The target was an RNA polymerase sigma-70 factor of the ECF subfamily from Algoriphagus boseongensis, or possibly one domain of it. The site was almost entirely helical, with nonpolar side chains lying among glutamines and glutamates. The binder was a 121-residue nanobody, numbered here sequentially, as is the target.

Target sequence: MDSMQQKDDQYYLEQTRKGDLQAFSVLVGKYEKMVFTLCLRMLKIREEAEEAAQDSFIKVYQHLSSFKGDSKFSTWLYKITYHECLGKLRKKKIHFELNEEITPEDENHIHWENGLEILVKEEREKAIRKAIESLSSNEAAVITLFYMDELSIKEISAITSLSESNIKVVLHRGRKNLTKTLLDLSEKKLVDIK

Starting nanobody: QVQLQESGGGLVQAGGSLRLSCAASRSINLFLSMNWYRQPPGMQRELVATIFSNDSTDYADSVKGRFTISRDRARNTVYLQMNSLKPEDTGVYYCNALRLLRDDSGTLMYWGQGTQVTVSS

Modelled complex:
């Protein structure tokens, strides 16, 4: 989280409340990539992700007077975004796993950071995206918020309403899935060298 | 690149009506909102009306009940129907679009060239 951007948020929020759409465009420009990425990871389909991201920013604009400043604007925006995506999933009748809590196993042999270092940057980003696409929408959201946008577990809990212990389990499971994906890619590279 | 082209401005008597059009060179489904601004003589540009991608609308207090923003998605065109015009509505009217995702040049907001509206008393 960029603290200098947090100060700029308050200024542009104030101007947006007065109806300044130019100020709103600054906020859109700052968060559009993250909001779209969260939607895409949760919904999997680009057209649906674009719609959810647009609806999220519209809701923010129209309800900005409701934002009291009790949290960072980004947390409030991401909470709105998360719930827009859940609404679209329910319209599609996609079942959420109600029991997303998982008893943690001791998986201290996970070395996915090392596998990530072997890959070039572009291949690494593809591998992460592919691993995230295999996750449930809640898991994808948690992983995206934590690893791609560096939010704290407490902030993710505020956004998703998942317990901190559940988030830790999801992060642990996500690390296992990412590690497996990176190992599979590394094995393919070794075969191709021959 | 997105180009926005306004038309429909002109001279009208107080109490009259005009309909402005704004044609976009790309699908308007790309835009989070399409907007009308106006710049009265010697004054700063002000937001008049907005239509969002979900069809919700918003208006400046000074034009509520008199102006209506609408769109035709098939023609990629946004309209501003201006009724009960007052001399205070005189100015250059600009079409504006706010895109959700930046284009290849990094641009989120596009402006038309403007069309003059003059309301005589």

Every structure here, and every gain, loss or tie in binding, was computed rather than measured.

At the start, the binder's CDR1 laid Leu32 against target Phe24, Gln54, Phe57 and Ile58. CDR2 faced the target's stretch from Gln54 to Gln62, and CDR3 reached from target Gln22 to Glu32, Phe36 and Phe57. Each step edited the incumbent, meaning the best design so far.

## Step 1: F31L and S56R

Applied to the starting design, F31L and S56R were predicted to disfavor binding. In CDR2, Ser56 had hydrogen-bonded to target Gln62, whereas the long arginine only rested against it. In CDR1, Phe31 had grazed target Gln54, and Leu31 made a backbone hydrogen bond there. Despite some new packing elsewhere, binder Ser53 lost its bond to Gln54, and binder Leu32 left target Phe24 and Ile58. Those losses probably outweighed the gains, and neither edit was kept.

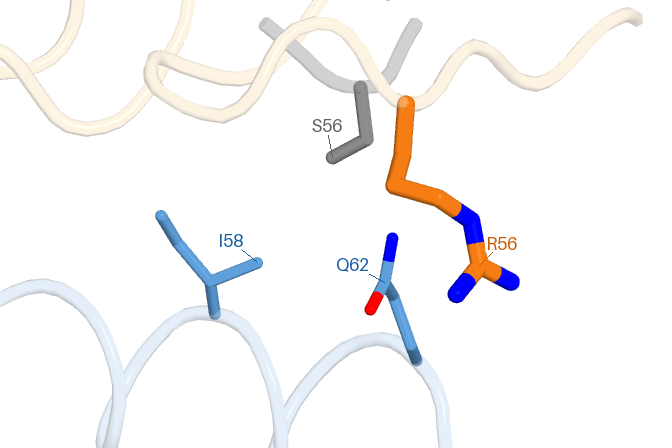
S56R beside target Ile58 and Gln62, with the old side chain gray, the new one orange and target residues blue. Throughout, dashed lines are the polar contacts of just the one model drawn; only those that persist from model to model count as bonds in the text.

## Step 2: F52Y and L98T

The predicted effect of F52Y and L98T on binding was severely detrimental. Phe52 in CDR2 had packed against target Ile58 and Tyr61, and Leu98 in CDR3 against target Phe24 and Ser25. Each edit put a hydroxyl into a largely nonpolar contact, which can be costly without a hydrogen-bond partner. The variant could not be placed reliably, so that explanation remained a guess, and the starting design stayed.

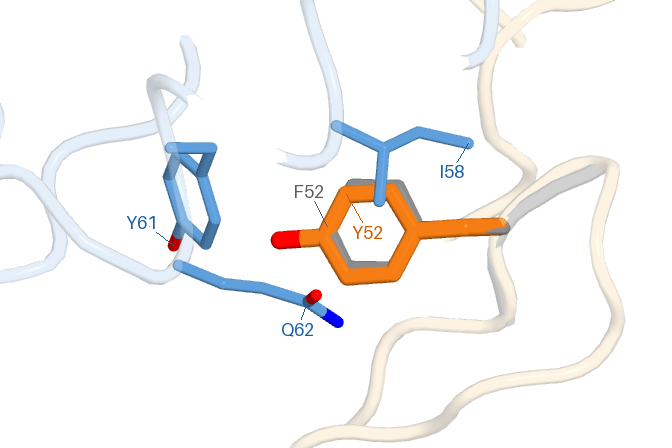
F52Y near target Ile58, Tyr61 and Gln62, with the variant laid onto the earlier design's pose.

## Step 3: F52A and L100I

With F52A and L100I in this binder, predicted binding went down sharply. Alanine removed the ring that had covered target Ile58 and Tyr61. Isoleucine moved the branch point of a CDR3 side chain that had fitted against target Ala53, Gln54 and Phe57. Either change might have spoiled the fit, but no trustworthy complex emerged, and both were dropped.

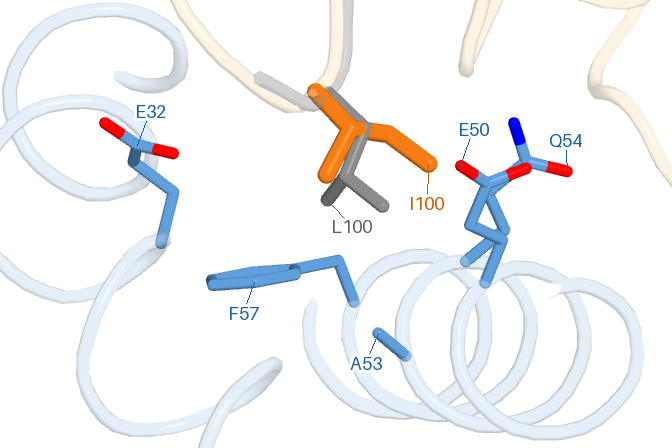
L100I among target Glu32, Glu50, Ala53, Gln54 and Phe57, with the variant superposed on the earlier pose.

## Step 4: R99W and R102T

Set against the R99W and R102T variant, the incumbent was predicted to be much the better binder. In CDR3, Arg99 had only brushed target Val28, while Arg102 had formed a salt bridge with target Glu32. The edits removed two positive charges near that acid and added a bulky indole. With the variant's placement uncertain, I could not say which mattered, and neither went forward.

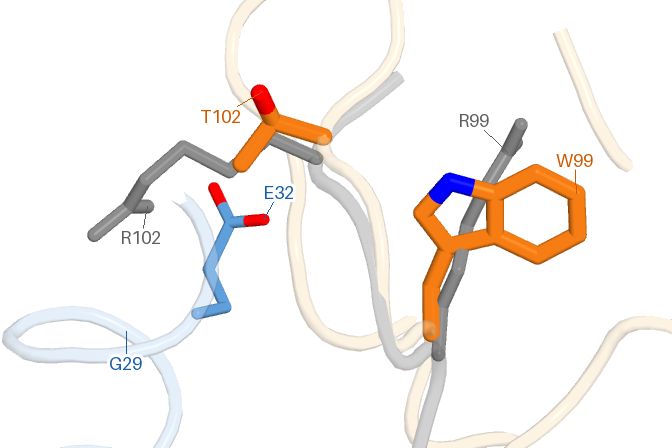
R99W and R102T, shown with target Gly29 and Glu32.

## Step 5: S53P and S56Y

Predicted engagement of the target by the S53P and S56Y variant waned. The two CDR2 serines had hydrogen-bonded to target Gln54 and Gln62, respectively. Proline has no hydroxyl and constrains the backbone, while tyrosine holds its hydroxyl much farther out. Both bonds were plausibly at risk, though there was no dependable structure to confirm it. The serines stayed.

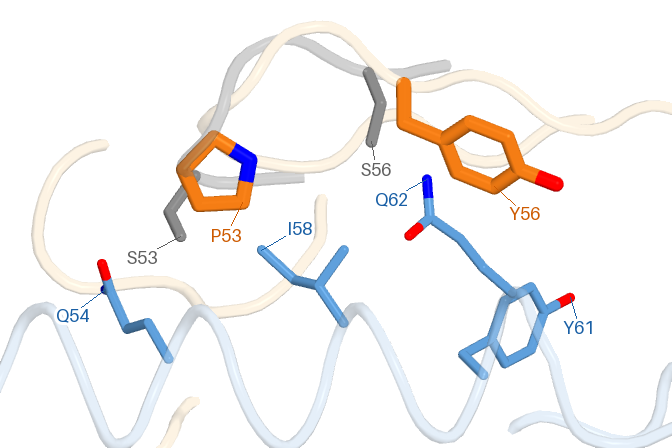
S53P and S56Y with target Gln54, Ile58, Tyr61 and Gln62.

## Step 6: T57I and D103E

The model said T57I and D103E strengthened the interface. Neither position, 57 in CDR2 or 103 in CDR3, touched the target consistently before or after. Elsewhere, binder Leu101 gained a backbone hydrogen bond to target Glu32, and binder Met109 gained packing on target Ser25. The edits may have shifted the loops indirectly, but their own contacts explained nothing. Both entered the new incumbent.

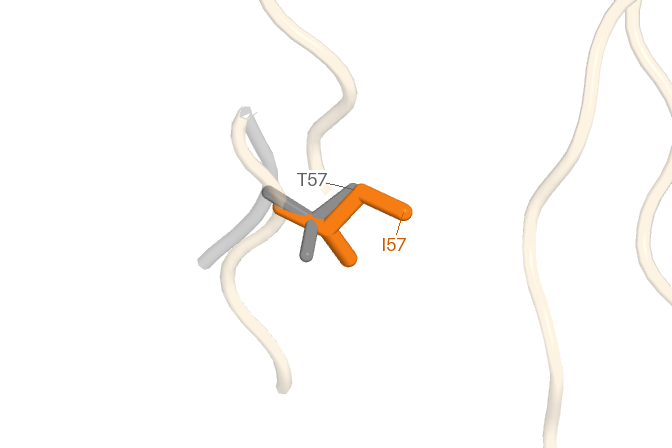
T57I, with no target residue near enough to be drawn.

## Step 7: L32F and F52Y

Applied to the incumbent, L32F and F52Y were predicted to disfavor binding heavily. Binder Leu32 had nestled among target Phe24, Gln54, Phe57 and Ile58, where a ring may have been too large. Tyrosine again added a hydroxyl to the ring facing target Ile58 and Tyr61. As in step 2, no credible binding arrangement was found, which cast suspicion on the shared F52Y without isolating it. Both edits were discarded.

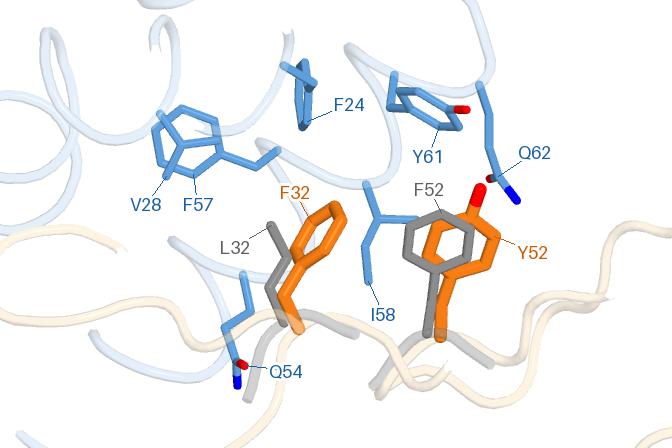
L32F and F52Y with target Phe24, Val28, Gln54, Phe57, Ile58, Tyr61 and Gln62.

## Step 8: L100N and R102H

The computed effect of L100N and R102H on binding was favorable. Binder Arg102 had salt-bridged to target Glu32 and hydrogen-bonded to the backbone of target Gly29. His102 gave up both, but kept the backbone bond to Glu32, made another hydrogen bond to it and packed against it. A compact polar ring apparently served here without a salt bridge.

Binder Asn100 kept only target Phe57 of the leucine's partners, and binder Leu101 stopped packing on Glu32. That made histidine the likelier source of the gain, although it was not tested alone. Both edits were carried forward.

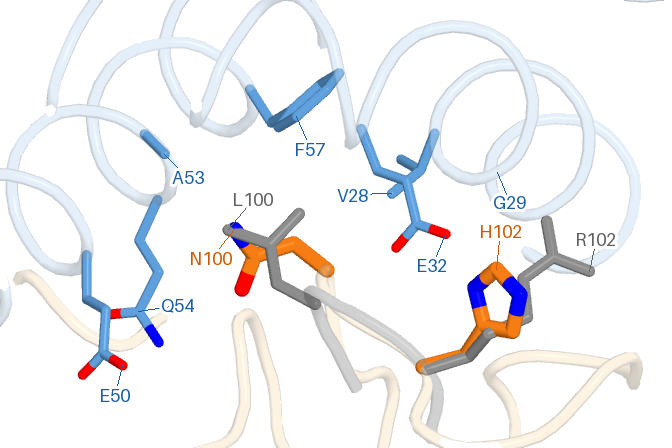
L100N and R102H with target Val28, Gly29, Glu32, Glu50, Ala53, Gln54 and Phe57.

## Step 9: L98T and L101R

With L98T and L101R in the binder, predicted binding stayed about where it was. Thr98 lost the leucine's hold on target Phe24 and Ser25, and binder Met109 also left Ser25. Arg101 preserved the packing on target Phe36 and added a salt bridge to target Glu50, but approached the like charge of target Arg46. Gains and losses may have cancelled, and the incumbent stood. Since L98T was tolerated here, F52Y looked more suspect for step 2, albeit in a different background.

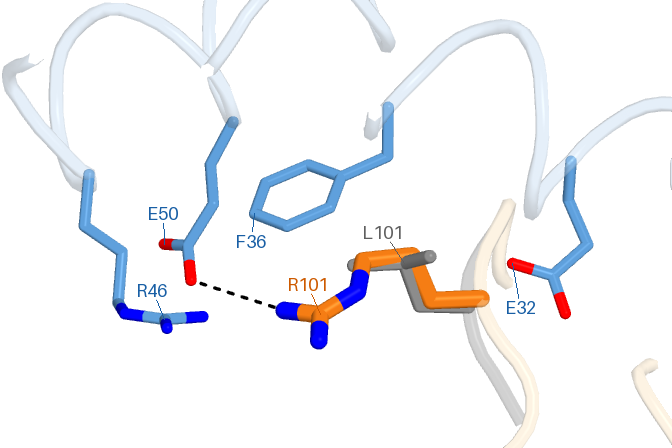
L101R among target Glu32, Phe36, Arg46 and Glu50.

## Step 10: L30E and L101Q

Had L30E and L101Q gone ahead, the incumbent was expected to remain by far the better binder. Leu30 in CDR1 had made a backbone hydrogen bond to target Gln54, and binder Leu101 had packed on target Phe36. Glutamate brought negative charge toward an already acidic site, while glutamine offered neither leucine's nonpolar tip nor arginine's charge. Either could have hurt, but the complex was too uncertain to tell. Neither was retained.

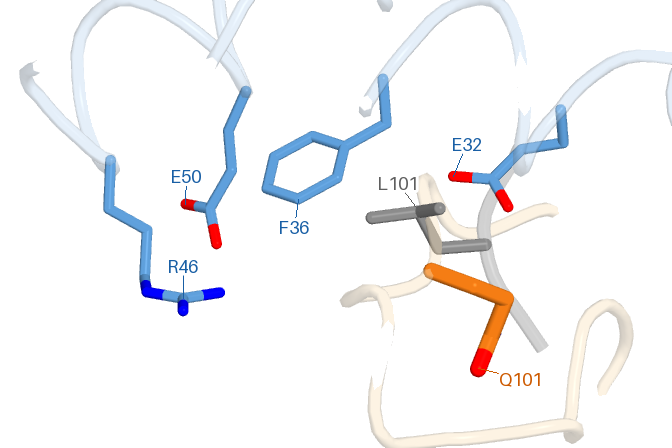
L101Q with target Glu32, Phe36, Arg46 and Glu50.

## Step 11: D58N and N100F

Modelled engagement by the D58N and N100F variant intensified. Position 58 in CDR2 lost its charge but still only skimmed target Tyr61. Binder Asn100 had touched just target Phe57, whereas Phe100 spread across target Glu32, Ala53, Gln54 and Phe57. I would infer that the broad ring filled space the amide had left open.

Around it, binder Leu32 reached target Val28, Leu101 regained target Glu32, and Leu108 moved from Val28 to target Ser25. Binder Asn29 lost its backbone bond to Gln54, and His102 its packing on Glu32. The pair joined the incumbent, with the credit undivided.

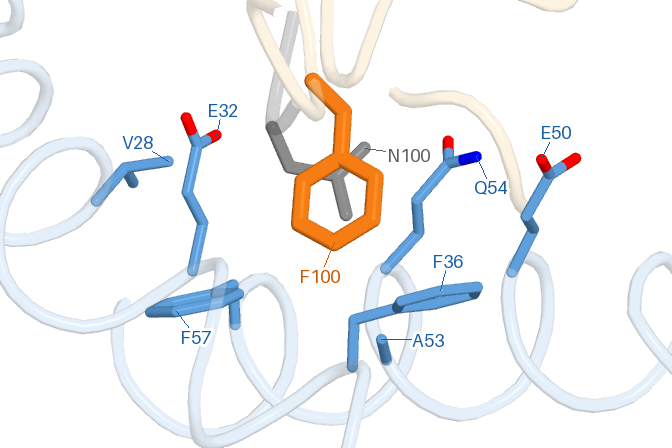
N100F amid target Val28, Glu32, Phe36, Glu50, Ala53, Gln54 and Phe57.

## Step 12: S53Y and F100L

According to the model, S53Y and F100L weakened the interface. Binder Tyr53 traded the serine's hydrogen bond to target Gln54 for simple packing. Binder Leu100 still met target Ala53, Gln54 and Phe57, but fell short of Glu32. Binder Leu32, Leu101 and Leu108 each lost a contact as well. New contacts from binder His102 to target Phe36 and Glu50, and a salt bridge from binder Glu103 to target Arg46, apparently did not compensate. The incumbent was kept.

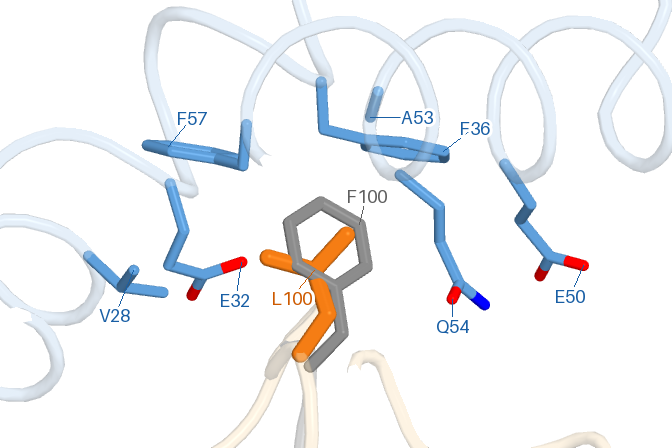
F100L with target Val28, Glu32, Phe36, Glu50, Ala53, Gln54 and Phe57.

## Step 13: N58D and F100L

Applied to the incumbent, N58D and F100L disfavored binding in the prediction. Both restored starting residues. Binder Asp58 remained at the fringe of target Tyr61, and Leu100 again missed target Glu32. Binder His102 picked up target Phe36 and Glu50, but Leu101 left Glu32, and Leu32 left target Phe24 and Val28. The repetition suggested that the ring at 100 helped seat its neighbors, although the restored charge could also have counted. Neither reversion was adopted.

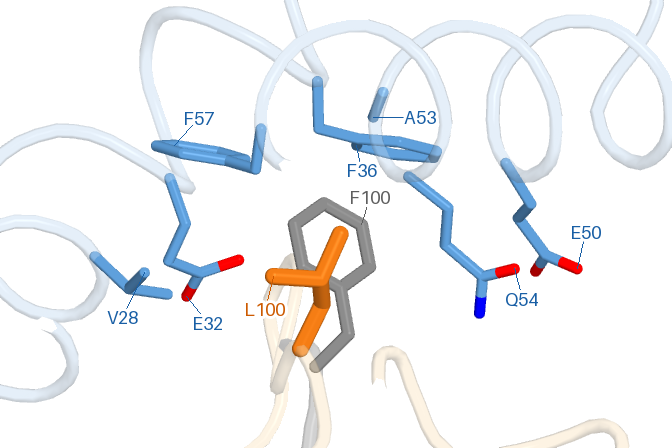
F100L in this variant, beside target Val28, Glu32, Phe36, Glu50, Ala53, Gln54 and Phe57.

## Step 14: F52L and F100N

The effect of F52L and F100N on predicted binding was detrimental. Binder Leu52 kept target Ile58 but exchanged Tyr61 for Gln62, giving up the contact between aromatic rings. Binder Asn100 held target Gln54 and Phe57 while losing Glu32 and Ala53, and binder Leu101 and Leu108 also shed packing. New hydrogen bonds ran from the backbones of binder Asn29 and Phe31 to Gln54, and from binder Asn54 to Gln62. They seemingly could not replace the lost packing, and both phenylalanines stayed.

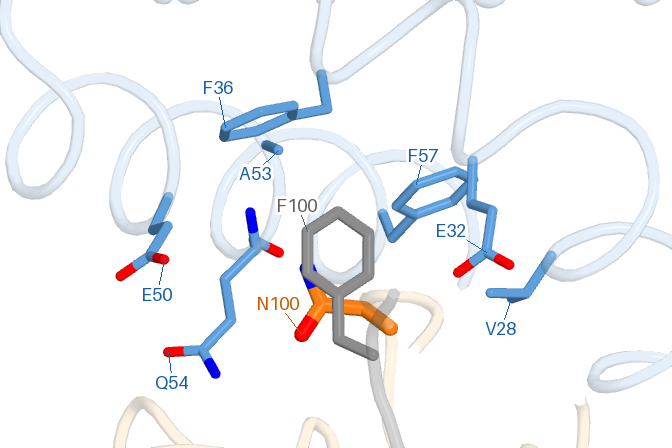
F100N with target Val28, Glu32, Phe36, Glu50, Ala53, Gln54 and Phe57.

## Step 15: F31Y and N35I

With F31Y and N35I in CDR1, computed binding dropped steeply. Tyr31 grazed target Gln54 as the phenylalanine had, and Ile35 packed on target Leu21 as the asparagine had. The contacts did not explain the drop, and the edits were left out.

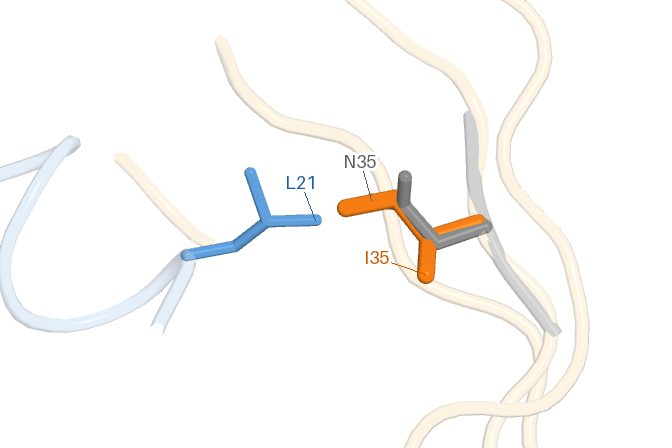
N35I beside target Leu21.

## The resulting design

The best design came from step 11 and carried T57I, D58N, L100F, R102H and D103E. Its interface was modelled with confidence, and it was predicted to bind far better than the start.

Final nanobody: QVQLQESGGGLVQAGGSLRLSCAASRSINLFLSMNWYRQPPGMQRELVATIFSNDSINYADSVKGRFTISRDRARNTVYLQMNSLKPEDTGVYYCNALRFLHEDSGTLMYWGQGTQVTVSS

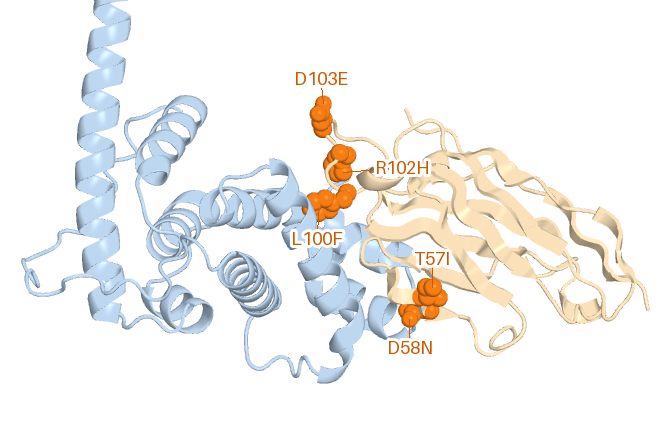
The whole final complex, with the target pale blue, the binder pale orange and side chains differing from the start as orange spheres.

## What the target wanted

The predictions favored nonpolar coverage of the target's helices: binder Leu32 against Phe24, Val28, Gln54, Phe57 and Ile58; binder Phe52 against Ile58 and Tyr61; and binder Phe100 across Glu32, Ala53, Gln54 and Phe57. Binder Leu101 covered target Phe36, while Asn35, Leu98, Leu108 and Met109 lined the target's patch from Leu21 to Ser25. Thr98 with Arg101 was an even trade.

For the polar contacts, they favored small hydrogen-bonding serines at binder positions 53 and 56, facing target Gln54 and Gln62, and histidine at binder position 102, facing target Glu32.

They argued against replacing Phe52, shrinking Phe100, enlarging Leu32, substituting either serine, or adding the pairs R99W and R102T, L30E and L101Q, or F31Y and N35I. Because every edit came with a partner, these preferences remained inferences. Across the run, extra hydrogen bonds or salt bridges did not improve predicted binding when binder Leu32 or Phe100 lost packing.